# Mutating a Minibinder Against Sulfurtransferase TusE

The target was the bacterial sulfurtransferase TusE.

Target sequence: MKKVLANKEIDVNEEGYLLDFTQWNKEVGNSLAEECDIVLTPRHWEFIEYIHDKYNKEEPLSIRGIKKSGEFDVKEFYALFPGGPLKKATLIAGIPKPKSCI

Starting minibinder sequence: SEEKEEALEAYREALEAVGVFREDVEEIVEDARDIPEDQLTARNLLYVFREYRRERGIPRRKLRRLARLLRRRPRFQ

A model of the two together, with the target as the first chain:
Amino acid sequence: MKKVLANKEIDVNEEGYLLDFTQWNKEVGNSLAEECDIVLTPRHWEFIEYIHDKYNKEEPLSIRGIKKSGEFDVKEFYALFPGGPLKKATLIAGIPKPKSCI
Amino acid sequence: SEEKEEALEAYREALEAVGVFREDVEEIVEDARDIPEDQLTARNLLYVFREYRRERGIPRRKLRRLARLLRRRPRFQ
């Protein structure tokens, strides 16, 4: 289905995840965050960059992995993306919905 | 806080009830301690266990059993 984000038609699934990462940019990211009632700060963008790096390297993204990186505080992650930080952060980062995770 | 510690103790009891070994329970509860008190929900607690069990090879049926125990408890809604 299509959704208007940053004044562009963006292809999303039924949950709002981008179907095509090449349609993502920072303006689209800001629009996605606004839908979640999140104002993206420089610190949010640092988490988003980490997420993109994991995605580009095809490495698993996990809360334990964030903790082990030593660069991010997991408590901060929950504060920046409340109500399900990994779900919200990946949605805003424009990466495809994670495959079924247990 | 006292309320957070009570919630974490309830989580520990549920993990023990589904047969998670003590060493694993201790690590899992410490990971869950990072969750802010107002976000100690069944969903977030199940995410913590899900990540841990995949890493350690703990059977998935214990995740299903844990989900049933946590979703019964009003404190985790």

All structures and binding effects described here were predicted by computation, and none was measured.

## Round 1: Position 52

Valine in place of Tyr52, in the binder's third helix, was predicted to strengthen binding, and this variant became the incumbent, the design on which further mutations were made. Both side chains rested against target Arg64. With valine present, binder Glu27 formed a salt bridge to that arginine and Glu51 packed against it, while binder Asn44 met target Tyr78. Binder Glu55 lost its salt bridge to target Lys68. The smaller side chain may have let Arg64 settle among the binder's acidic groups.

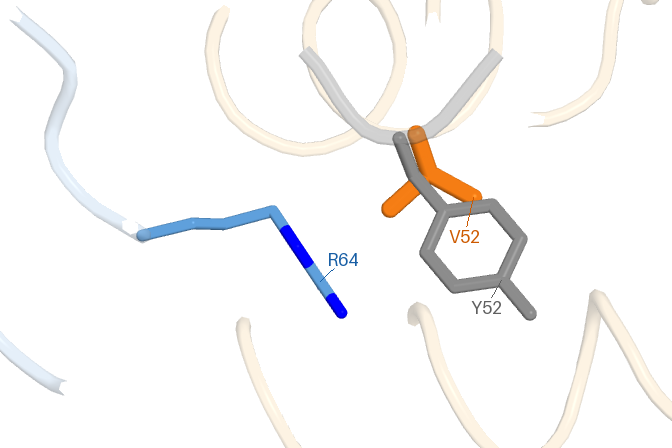
Valine in place of Tyr52 beside target Arg64, with the old side chain gray, the new one orange and the target blue. Each close-up shows one of several predicted models, with close polar atoms joined by dashes; the text goes by what most predictions agree on, which may be fewer bonds.

## Round 2: Position 27

With arginine in place of Glu27, in the binder's second helix, computed binding went down. The new side chain still touched target Arg64, but a salt bridge had become a pairing of positive charges. Repulsion was the likely cost, and the incumbent kept its glutamate.

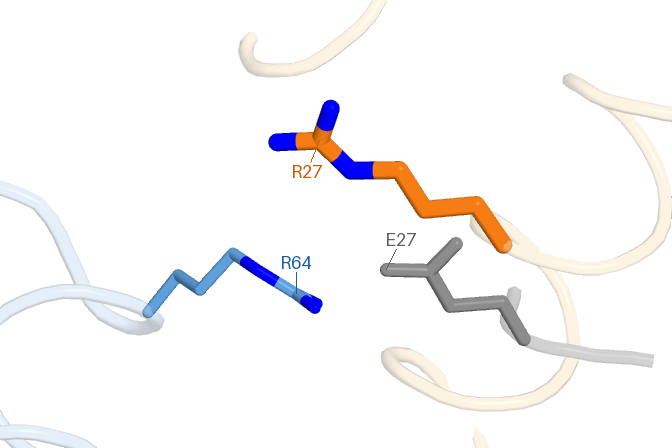
Arginine in place of Glu27, with target Arg64.

## Round 3: Position 44

Glutamate in place of Asn44, in the binder's third helix, brought a predicted loss and was discarded. It preserved the packing against target Tyr78 and added a hydrogen bond to it. Elsewhere, however, binder Asp31 lost its salt bridge to target Lys67, and binder Gln39 and Tyr47 parted from target Pro82 and Cys101, respectively. Accommodating a longer, charged side chain apparently cost more than the new bond repaid.

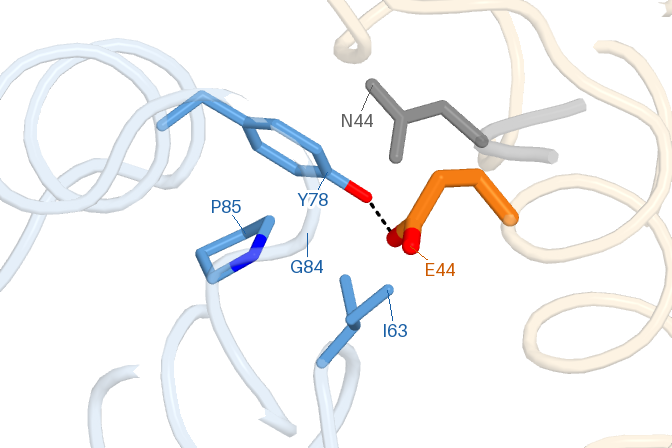
Glutamate in place of Asn44, with target Ile63, Tyr78, Gly84 and Pro85.

## Round 4: Position 44

The modelled interface deteriorated sharply with aspartate in place of the binder's Asn44. Asparagine had lain against target Tyr78, whereas this variant could not be placed reliably on TusE. Aspartate is nearly the same size as asparagine, so the two acidic substitutions together suggested that negative charge suited this site poorly. Asn44 stayed.

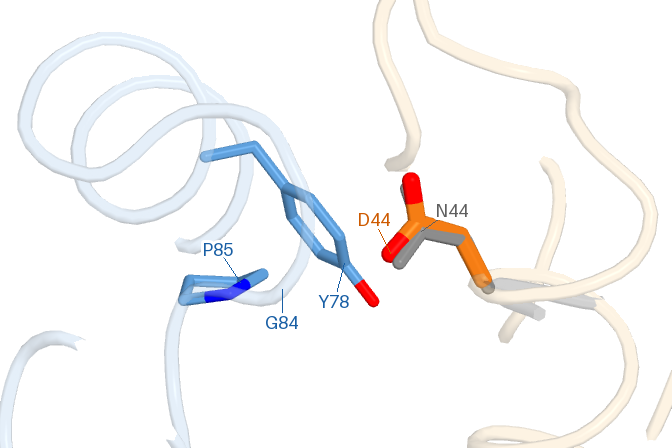
Aspartate in place of Asn44, near target Tyr78, Gly84 and Pro85.

## Round 5: Positions 47 and 55

Histidine in place of Tyr47 and lysine in place of Glu55, both in the binder's third helix, were predicted to weaken binding greatly and were set aside. In the incumbent, Tyr47 touched target Cys101 and Glu55 formed a salt bridge with target Arg64. The variant gave no dependable bound structure. Charge reversal beside Arg64 was a plausible cause, but the pair did not separate the effects of its mutations.

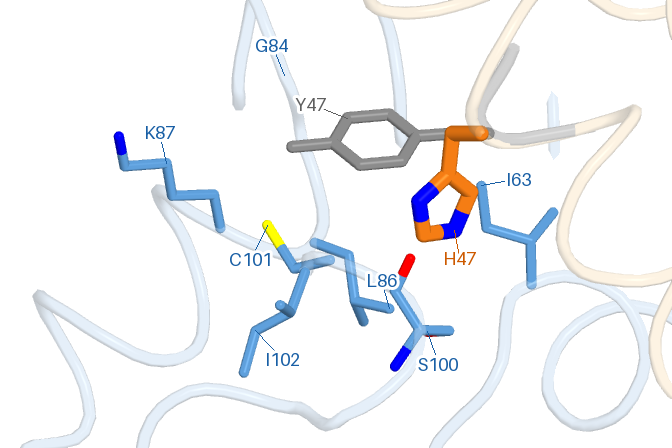
Histidine in place of Tyr47, with target residues including Ile63, Ser100 and Cys101.

## Round 6: Position 4

Tyrosine in place of Lys4, in the binder's first helix, left computed binding essentially unchanged. Neither residue made lasting contact with TusE, which probably explained the indifference, although binder Glu51 lost its packing against target Ser62. The incumbent stood.

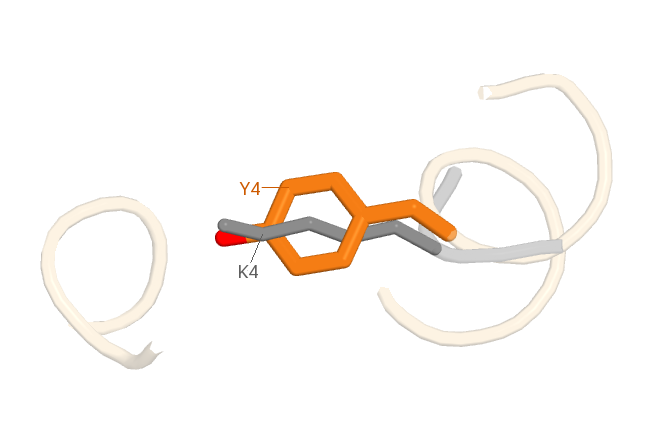
Tyrosine in place of Lys4, with no target residue near enough to draw.

## Round 7: Position 39

A large predicted loss followed from aspartate in place of Gln39, in the loop before the binder's third helix. Glutamine had hydrogen-bonded to the backbone of target Tyr78 and packed against Tyr78 and Pro82. No trustworthy complex emerged with aspartate, perhaps because it is shorter and lacks the amide's ability to donate a hydrogen bond. Gln39 was retained.

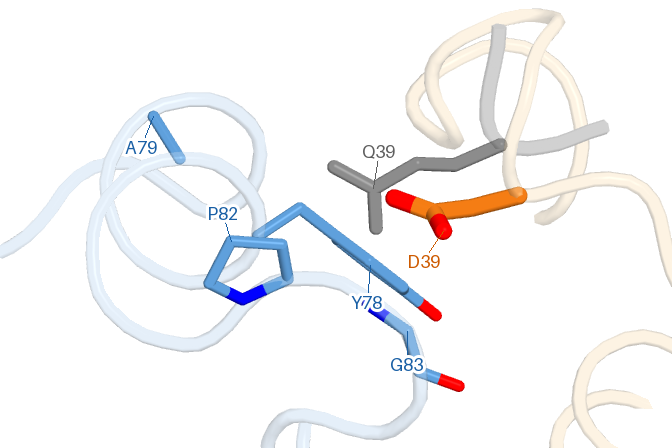
Aspartate in place of Gln39, with target Tyr78, Ala79, Pro82 and Gly83.

## Round 8: Position 43

The modelled interface held steady with leucine in place of Arg43, in the binder's third helix. Arginine had hydrogen-bonded to the backbone of target Gly83, while leucine only grazed Gly83, Gly84 and Ile102. A new bond from binder Arg50 to the backbone of target Lys99 may have compensated. The mutation was not carried forward.

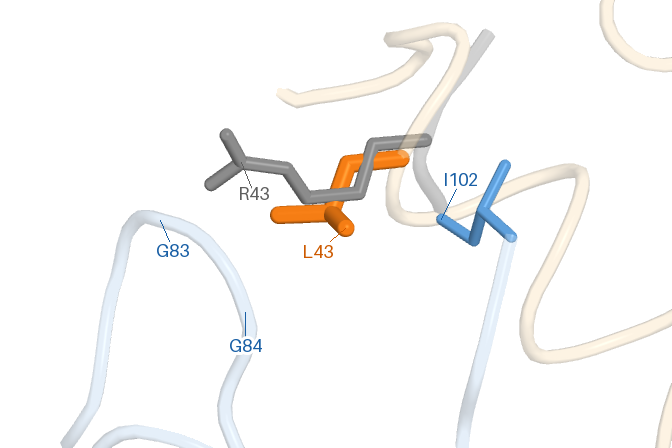
Leucine in place of Arg43, near target Gly83, Gly84 and Ile102.

## Round 9: Position 47

With glutamine in place of the binder's Tyr47, computed binding went up substantially, giving a new incumbent. Glutamine kept the contact with target Cys101 and added a hydrogen bond to the backbone of target Ser100. Binder Asn44 also bonded to the backbone of target Gly84, and binder Arg50 reached Cys101. A slimmer polar side chain seemed to match the exposed backbone here while letting its neighbours approach.

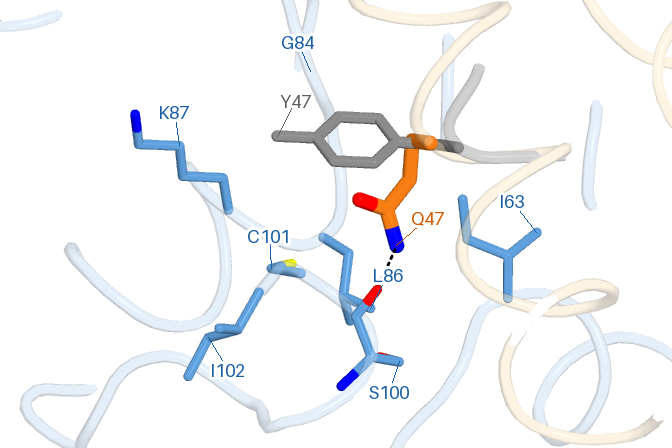
Glutamine in place of Tyr47, with target residues including Gly84, Ser100 and Cys101.

## Round 10: Position 31

Glutamine in place of Asp31, in the binder's second helix, was predicted to weaken binding and was dropped. The salt bridge to target Arg64 became a hydrogen bond with some packing, probably a poorer match for a charged partner. Binder Arg43 also shifted from target Gly83 to Lys87 and Ile102, and the contacts that binder Asn44 and Arg50 had gained in round 9 disappeared.

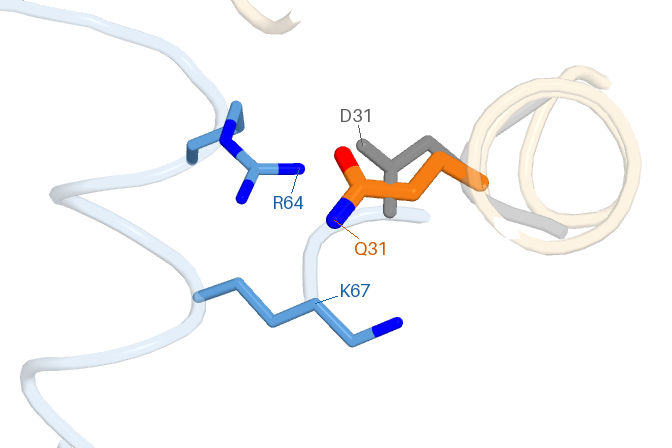
Glutamine in place of Asp31, with target Arg64 and Lys67.

## Round 11: Position 51

Methionine in place of Glu51, in the binder's third helix, sent computed binding far down. Glutamate had nestled against target Ser62, Ile63, Arg64 and Ser100 and hydrogen-bonded to the backbone of Ile63 and Arg64. Methionine has no carboxylate to accept such bonds, which may explain why the variant found no convincing position on the target. The incumbent remained.

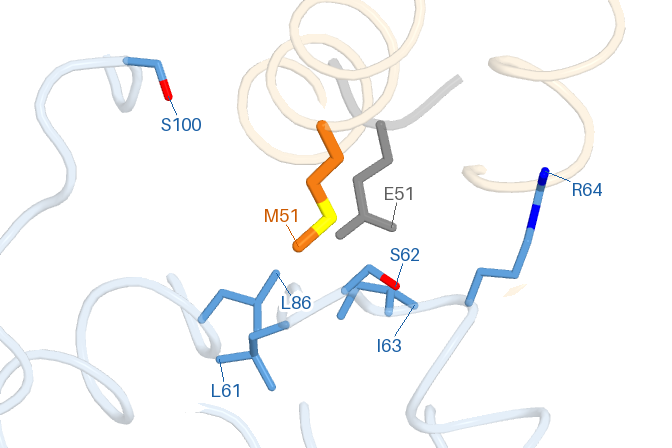
Methionine in place of Glu51, with target residues including Ser62, Ile63, Arg64 and Ser100.

## Round 12: Position 47

Methionine in place of the binder's Gln47 produced a large predicted loss, so glutamine stayed. Methionine packed broadly against target Ile63, Tyr78, Pro85, Leu86 and Ser100, but gave up the bond to the Ser100 backbone. Binder Asn44 lost its bond to target Gly84, and binder Arg50 left target Cys101. Wider hydrophobic contact apparently could not replace these interactions.

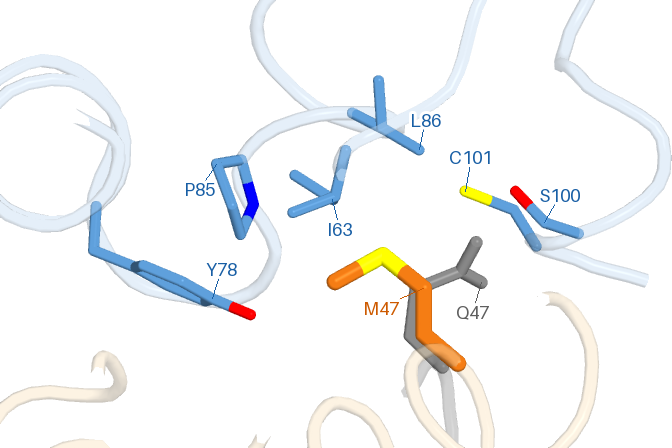
Methionine in place of Gln47, with target Ile63, Tyr78, Pro85, Leu86, Ser100 and Cys101.

## Round 13: Positions 51 and 55

With aspartate in place of Glu51 and methionine in place of Glu55 on the binder, the modelled interface deteriorated severely, and neither was kept. Asp51 still touched target Ser62 and bonded to the Ile63 backbone, but missed the backbone of Arg64. Met55 lay against that arginine without a salt bridge, and binder Val52 lost contact with it. New packing by binder Glu27 on Arg64 and binder Gln47 on target Leu86 did not offset the loss. Shorter reach at 51, lost charge at 55, or both could have been responsible.

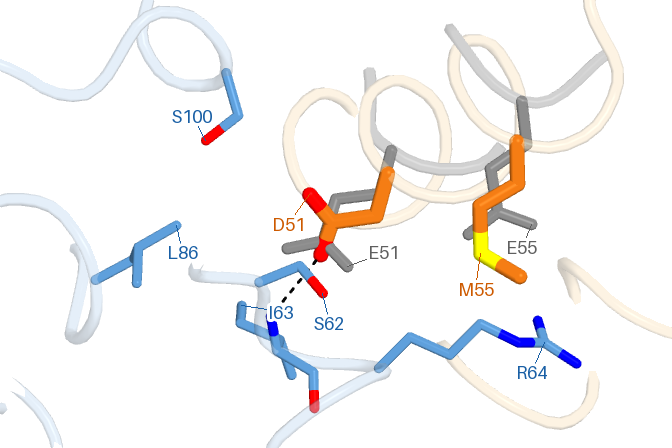
Aspartate in place of Glu51 and methionine in place of Glu55, with target Ser62, Ile63, Arg64, Leu86 and Ser100.

## Round 14: Position 35

Tryptophan in place of Ile35, in the loop after the binder's second helix, was predicted to weaken binding drastically and was rejected. Isoleucine had sat against target Tyr78. The much larger indole may not have fitted there, though the variant's placement was too uncertain to show this.

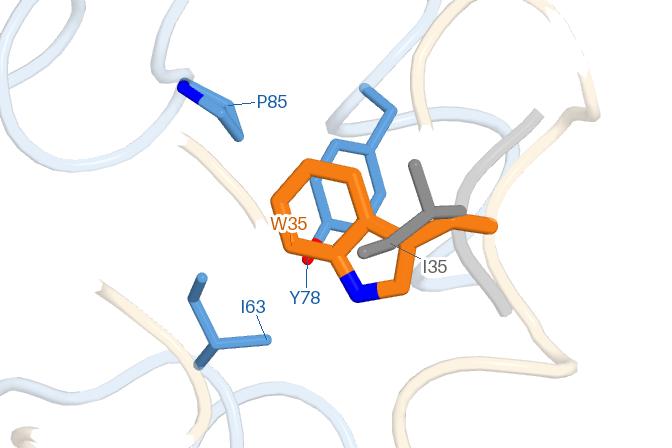
Tryptophan in place of Ile35, overlaid on the incumbent's pose, with target Ile63, Tyr78 and Pro85.

## Round 15: Position 34

Leucine in place of Asp34, in the binder's second helix, gave neither a clear predicted gain nor a loss, and the incumbent stood. Leucine forfeited the salt bridge to target Lys67 but packed against Lys67, Val74 and Lys75, possibly an even trade. Binder Arg43, Asn44 and Arg50 changed contacts as in round 10, and binder Gln47 gained a bond to the backbone of target Ile102.

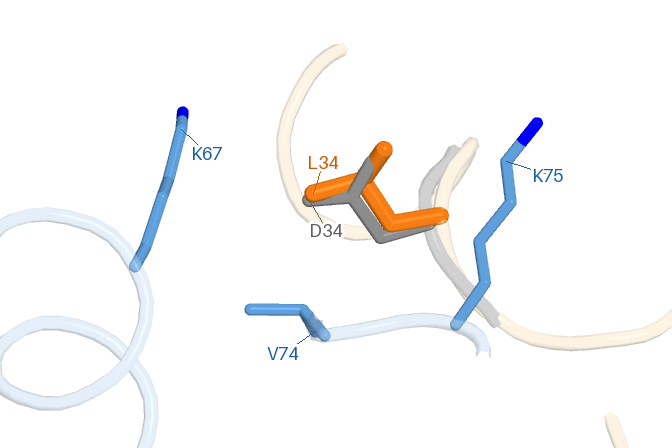
Leucine in place of Asp34, with target Lys67, Val74 and Lys75.

## Round 16: Positions 21 and 47

With glycine in place of Phe21, in a binder loop, and histidine in place of the binder's Gln47, the modelled interface improved, and both mutations were kept. Position 21 had no persistent target contact before or after. His47 preserved the bond to the target's Ser100 backbone and the contact with Cys101, and added packing against Ile63 and Ser100. Its compact polar ring may have helped, but the gain could not be assigned to either mutation alone. Histidine's acceptance here also cast suspicion on Lys55 in round 5, although the backgrounds differed.

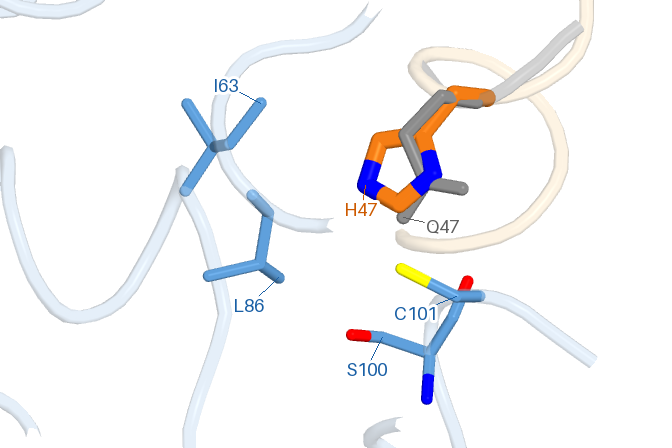
Histidine in place of Gln47, with target Ile63, Leu86, Ser100 and Cys101.

## The best design

The round 16 variant ranked highest, a large predicted gain over the start. It carried glycine in place of Phe21, histidine in place of Tyr47 and valine in place of Tyr52.

Final sequence: SEEKEEALEAYREALEAVGVGREDVEEIVEDARDIPEDQLTARNLLHVFREVRRERGIPRRKLRRLARLLRRRPRFQ

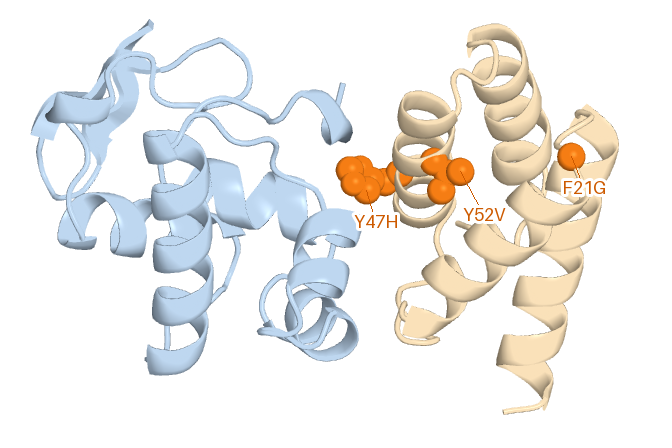
The whole final complex, with TusE pale blue, the binder pale orange and the side chains that differ from the start as orange spheres.

## What TusE wanted from a binder

The predictions favored acidic binder residues at 27, 31 and 55 around target Arg64, with valine preferred to tyrosine at 52. They also favored glutamate at 51, which reached the target backbone at Ile63 and Arg64. At binder position 47, the best designs had glutamine or histidine, each hydrogen-bonded to the backbone of target Ser100. Around target Tyr78, the preferred binder residues were isoleucine at 35 and neutral amides at 39 and 44.

The binder changes to avoid, by these predictions, were positive charge at 27, loss of charge at 31, acids at 39 or 44, tryptophan at 35, and methionine at 47 or 51. Both paired mutations that removed Glu55 also fared badly. Binder positions 4, 34 and 43 tolerated the substitutions tried, without predicted benefit.